The target is an N-acetyltransferase from Planctomycetota.

Target sequence: MNSSATYRVRPVRDNDVPGIVNLIRRVYAEYGQTLDQAEEPHVFDPGAYFRGHGGEFWVADADDTIVATCGVKPVGDDAELKTLYVDAAHRRQGLARRLVDLSLAHAAARDARRLILWSDTRFLDAHRLYQRLGFTLDGLRELKDSNLTWEFGFFKLL

Starting binder: QNVDEEEFEGFDDEELKKLYKEIQKLLEKLNHVKDPEEKKKIQEELIDTYIEFMEVAADDEEEEQ

Every structure and outcome here is computed, with effects judged at the predicted interface rather than measured.

Is E5D with L30E a neutral change for predicted binding? No, it is detrimental. The binder's loop residue 5 shortens, and Leu30 in its first helix becomes acidic. Neither this variant nor the start settles reliably on the target, so contacts offer no explanation. The start remains the working design.

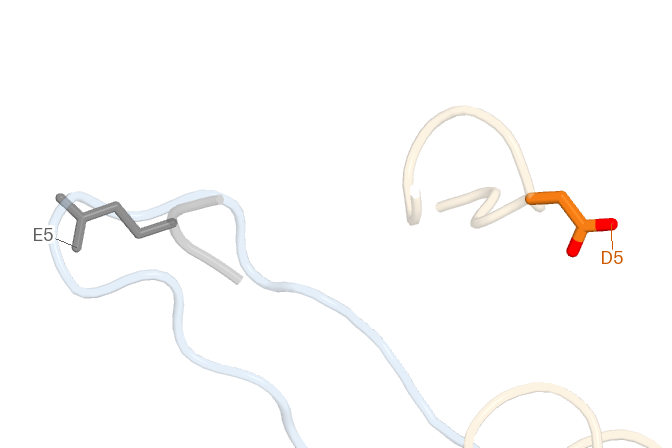
E5D, overlaid with no target residue nearby; close-ups show old side chains gray, new ones orange and target residues blue. Only one of the repeated predictions is pictured each time, with dashes for its possible hydrogen bonds; a bond that most other predictions lack is treated as absent in the text.

How do N2Y and E64Y affect recognition of the target? Predicted recognition looks essentially the same. Tyrosines in the binder's opening loop and at the end of its second helix leave its placement uncertain, and neither is kept.

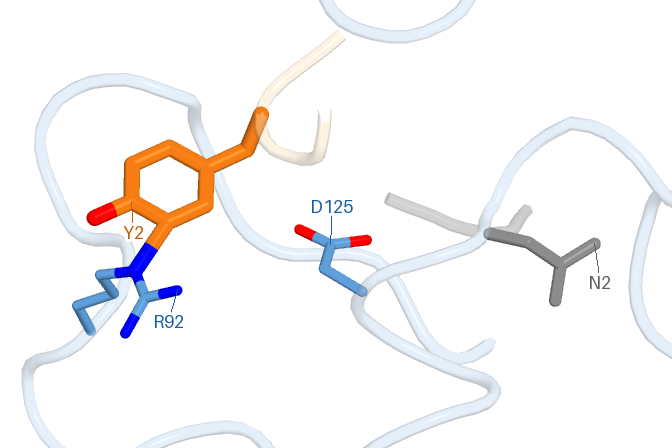
N2Y, overlaid near target Arg92 and Asp125.

Do I23M and Y50H make a better, worse or equivalent binder? A far better one, as modelled. A credible complex appears, with Met23 in the first helix against target Leu124. His50 in the second hydrogen-bonds to target His127 and rests against it and Phe152. A flexible hydrophobe and a compact polar ring plausibly suit this mixed surface, though neither can take sole credit. This becomes the working design.

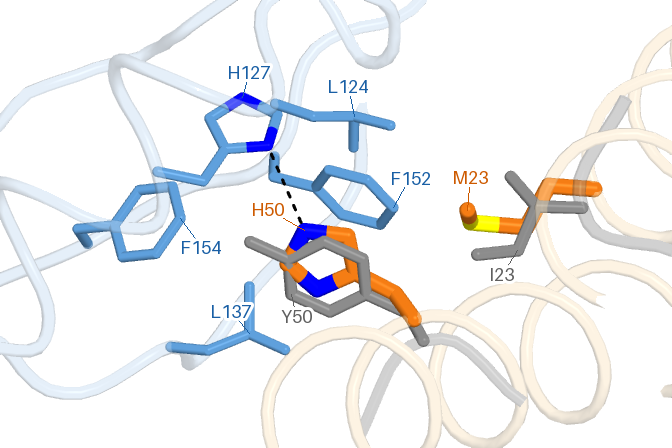
Y50H and I23M, with target Leu124, His127 and Phe152.

Are Q43N and F53N, both in the second helix, neutral for predicted binding? No, they are very detrimental. Shortening residue 43 keeps target Leu140 but loses Trp150, while Asn53 gives up the phenylalanine's contact with target Leu124. The binder shifts, and new contacts from its Met23 and Ile47 apparently cannot repay the lost packing. Both mutations are dropped.

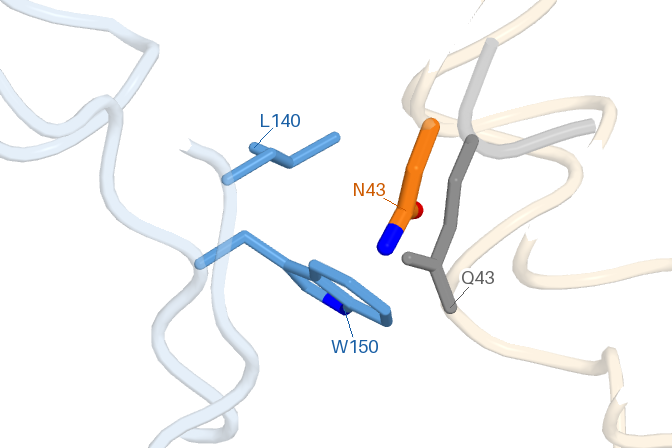
Q43N, with target Leu140 and Trp150.

What do D60Q and E61D do to recognition? It is predicted to improve. Late in the second helix, residue 61 switches its salt bridge from target Arg132 to Arg128, while residue 60 makes no lasting contact in either form. Binder His50 gains target Leu137 and Phe53 gains Arg128, suggesting a snugger helix. Both mutations join the working design.

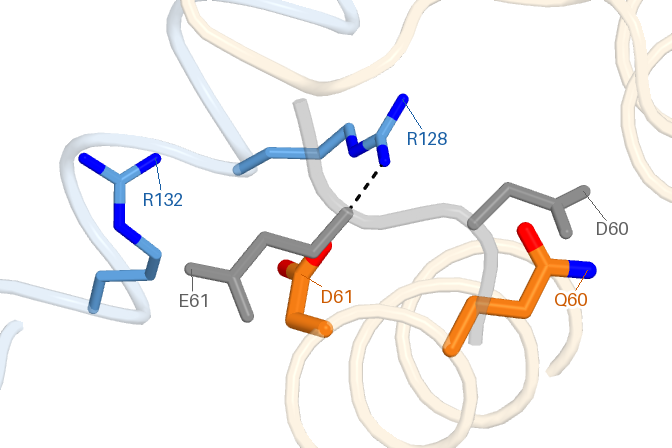
E61D and D60Q, with target Arg128 and Arg132.

How do E7L, M54Y and A57M rate: better, worse or equivalent? Far worse in the prediction, with no dependable binding position left. Loop residue Glu7 had paired with target Arg132, which leucine cannot do. In the second helix, Met54 had fitted against target His127, Arg128 and Gln131, and Ala57 against Arg128. Lost charge or added bulk could be responsible, and none is kept.

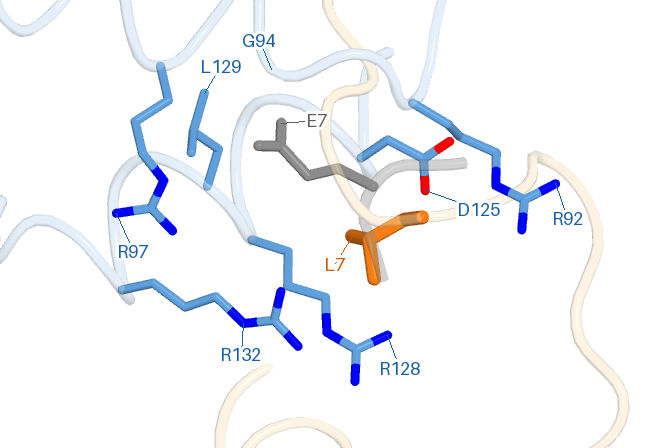
E7L, with target Arg128, Leu129 and Arg132.

Does predicted binding stay level with E9Q and L30K? No, it falls sharply. Loop residue 9 loses only a faint touch on target Arg128. Lys30 still lies against target Trp150 and adds a hydrogen bond to the backbone of Leu148, but the binder moves and its Leu27 and Asn31 lose Trp150. The new bond seems a poor trade, and the working design stands.

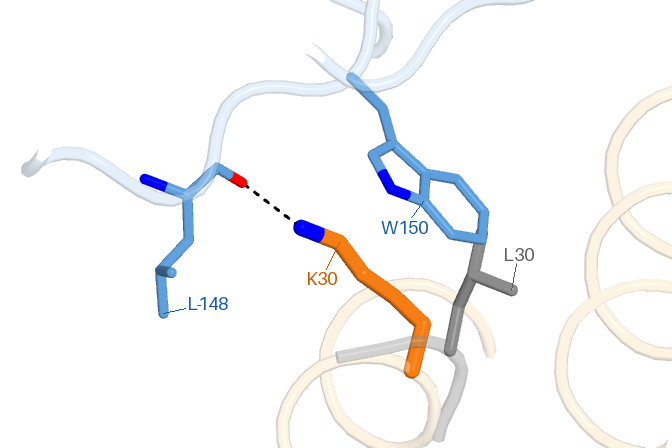
L30K, with target Leu148 and Trp150.

How well is the target recognised after E7Y, F8Y and Q43V? Far less well, the prediction says. In the loop, Tyr7 trades the Arg132 salt bridge for packing on target Glu30, Tyr31 and Arg91, while Tyr8 only grazes Asp125, where phenylalanine had contacted both it and Arg128. Val43 loses target Trp150, as does binder Lys39 in the shifted complex. The variant is discarded.

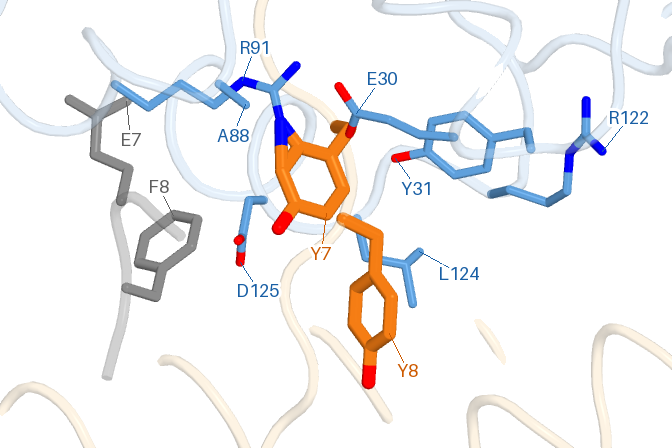
E7Y and F8Y, overlaid near target Glu30, Tyr31, Arg91 and Asp125.

Is the binder better, worse or equivalent with Q1I, L30F and D61P? It is computed to be far worse, and its placement becomes uncertain. Gln1 had hydrogen-bonded to target Tyr85, Leu30 had rested on Trp150, and Asp61 had paired with Arg128. Proline removes that charge and may disturb the helix, but the three effects cannot be separated. All are dropped.

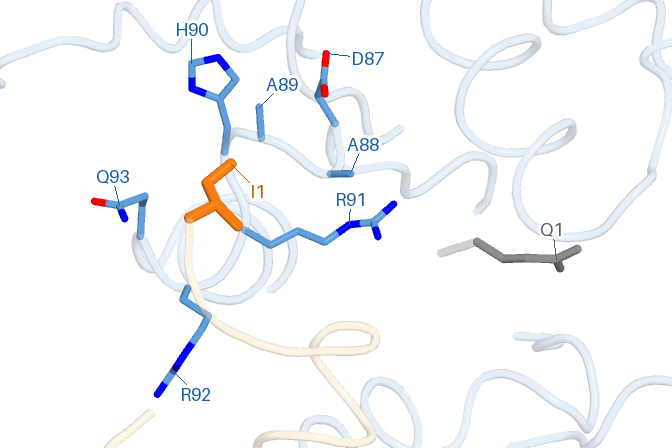
Q1I, overlaid near target Arg91 and Arg92.

Can N31I and D61W be called neutral? No, predicted binding is much poorer. Asn31 in the first helix had hydrogen-bonded to target Trp150, which isoleucine merely brushes. Trp61 leans on target Arg132 but cannot replace the salt bridge to Arg128. Losing two polar partnerships probably explains the result, and neither mutation stays.

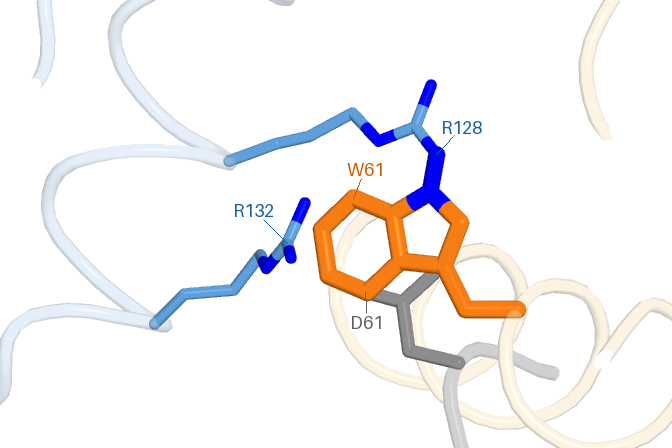
D61W, with target Arg128 and Arg132.

What becomes of recognition with Q1L, F8L and H50Y? It suffers badly in the model. Both loop leucines let go, giving up target Tyr85, Phe123, Asp125 and Arg128. Tyr50 keeps all of histidine's contacts, so it is not clearly to blame, although the binder shifts and its Met23 loses target Leu124. The working design is unchanged.

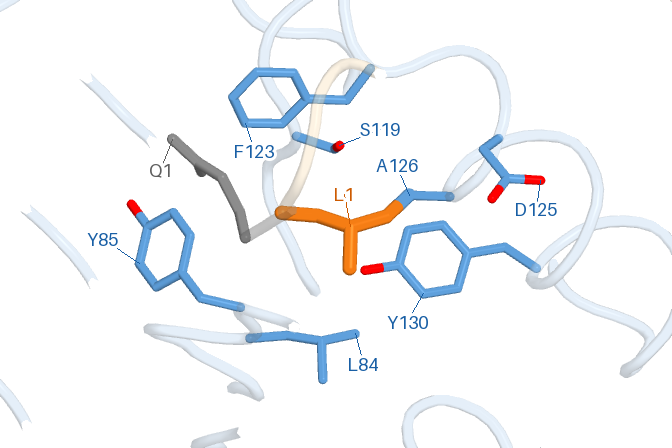
Q1L, with target Tyr85 and Phe123.

Would you rate F8L, F11S and D61A better, worse or equivalent? They are predicted to be worse. Leu8 retains only a light touch on target Arg128, Ser11 in the first helix loses Asp125, and Ala61 forfeits its salt bridge. Each smaller side chain gives up contact, so the cost may be shared. None is retained.

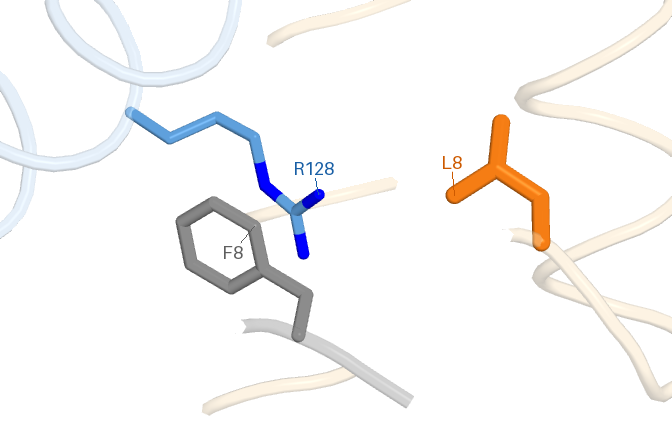
F8L, overlaid near target Arg128.

Are E5M and K39F neutral for binding? No, they are predicted to be very harmful, leaving no reliable complex. Glu5 in the loop had paired with target Arg91, and Lys39 in the second helix with target Glu142. Hydrophobic replacements can form neither salt bridge, a likely reason for the decline. The variant is set aside.

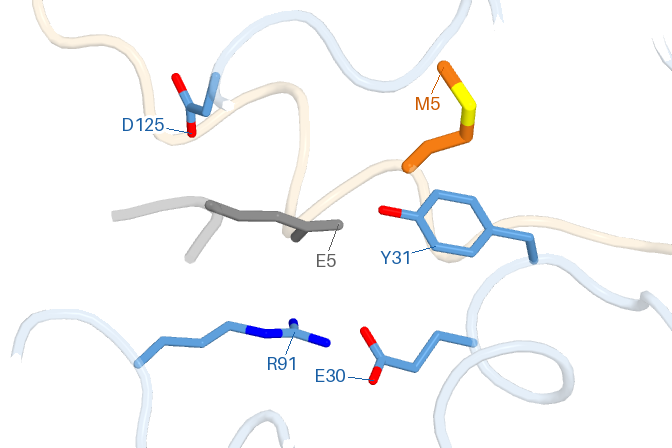
E5M, overlaid near target Tyr31 and Arg91.

How does recognition respond to Y20E, I47V and F53W? The model has it improving. All three helical positions keep their target partners: Leu124 for Glu20, Leu140 for Val47, and Leu124 and Arg128 for Trp53. As the binder shifts, its Met54 exchanges Arg128 for Phe154, Gln60 hydrogen-bonds to Arg128, and Asp61 reaches Arg132. The gain may come from this reseating, and all three enter the working design.

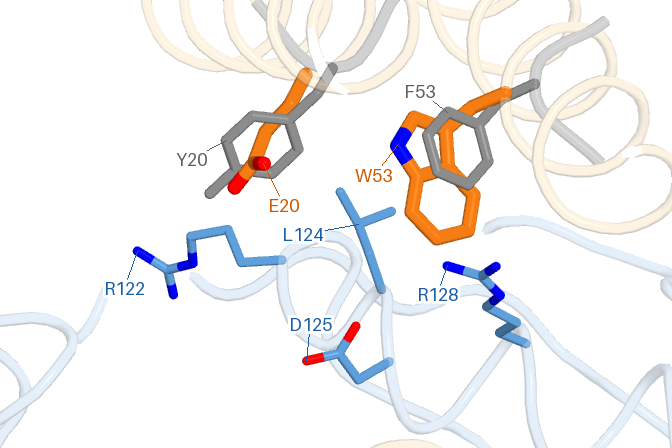
F53W and Y20E, with target Leu124 and Arg128.

Where do H50L and A57Y leave the binder: better, worse or equivalent? Far worse, by prediction. Leu50 keeps target Leu137 and Phe152 but loses His127, to which it cannot hydrogen-bond. Tyr57 gains a hydrogen bond to target Arg132, yet binder Gln60 and Asp61 lose their bonds to Arg128, perhaps because the large ring displaces the helix. Both are rejected.

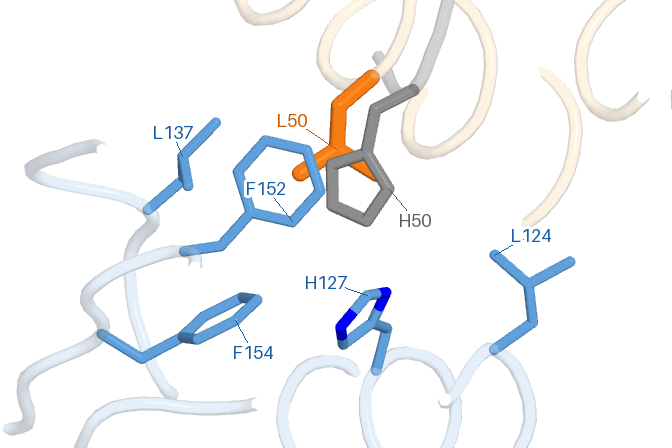
H50L, with target His127, Leu137 and Phe152.

Is V3P with Q43E neutral for predicted binding? Yes, about neutral. The binder shifts and loop residue 3 leaves target Arg92. Glu43 keeps both Leu140 and Trp150, unlike the shorter asparagine and valine, suggesting that reach matters more than charge here. The working design stays.

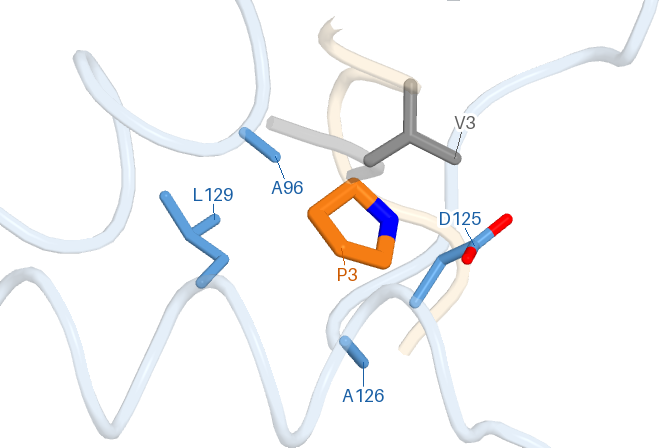
V3P, overlaid near target Asp125 and Leu129.

Does recognition change with N2W, W53Y and D61E? It is expected to be much the same. Loop residue 2 loses its hydrogen bond to target Arg92, and a shift costs binder Gln60 its bond to Arg128. However, Tyr53 preserves tryptophan's contacts and Glu61 bridges both target arginines, 128 and 132. Similar chemistry seems to suffice, though the variant is not adopted.

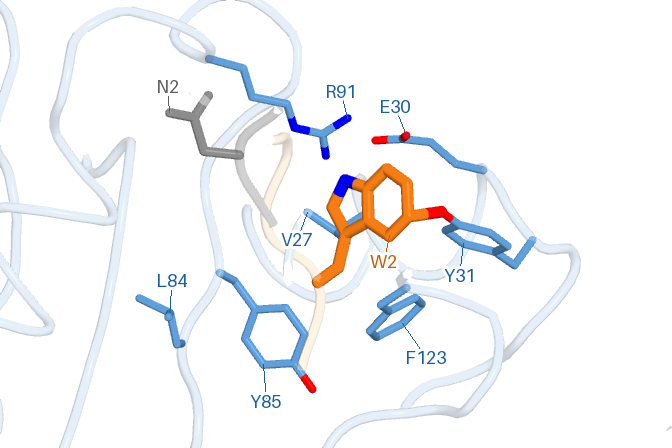
N2W, overlaid near target Tyr31, Tyr85 and Arg91.

What is the verdict on V3I, K39R and L46F: better, worse or equivalent? Equivalent, as computed. Ile3 leaves target Arg92, and Arg39 keeps the Glu142 salt bridge but loses Trp150. Phe46 in the second helix adds target Thr121 to Leu140 and Phe152. Gains and losses may cancel, and nothing is carried forward.

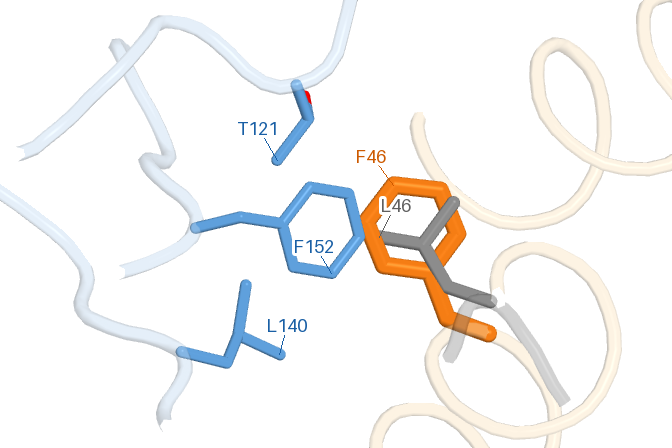
L46F, with target Thr121, Leu140 and Phe152.

Do Q43E and E63L leave predicted binding about level? Yes, they do. Glu43 again holds target Leu140 and Trp150, and residue 63, near the second helix's end, stays clear of the target. A shift brings binder Phe8 onto target Arg132 without evident benefit, so the working design stands.

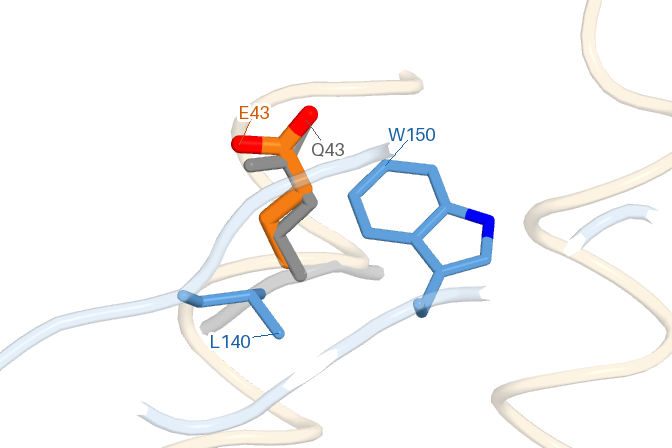
Q43E, with target Leu140 and Trp150.

Which design comes out best overall? It is the working design carrying Y20E, I23M, I47V, Y50H, F53W, D60Q and E61D, predicted to bind far better than the start and with a confidently modelled interface.

Final binder: QNVDEEEFEGFDDEELKKLEKEMQKLLEKLNHVKDPEEKKKIQEELVDTHIEWMEVAADQDEEEQ

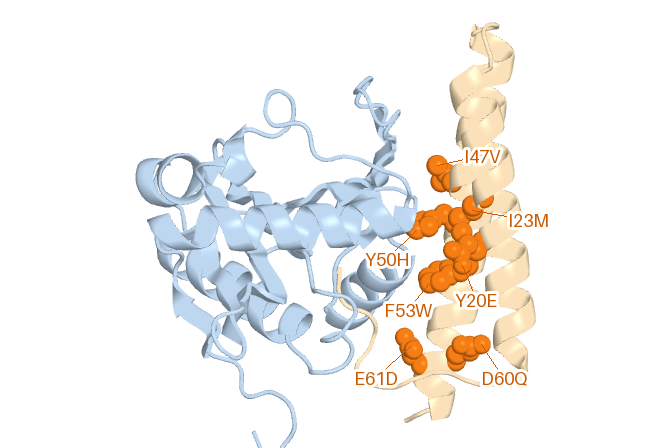
The final complex, with the target pale blue, the binder pale orange and the mutated side chains as orange spheres.

So what does this target want? The predictions favor two helices covering its hydrophobic patches, with polar partners alongside. At the centre, binder His50 hydrogen-bonds to target His127, while Met23 and an aromatic residue at 53 cover Leu124. Met54 and a small Ala57 fit beside them, and hydrophobes at 46 and 47 meet target Leu140. Around target Trp150, the predictions favor binder Leu27, Leu30, a hydrogen-bonding Asn31 and glutamine or glutamate at 43. They also favor a positive charge at 39 for target Glu142, and an acid at 61 for Arg128 and Arg132.

Since mutations always come in groups, these preferences are inferences. The changes to avoid are those found in poorer variants: removing the charges at 39 and 61, shortening 43, losing the ring at 50 or 53, enlarging 54 or 57, and stripping charged or aromatic side chains from the opening loop.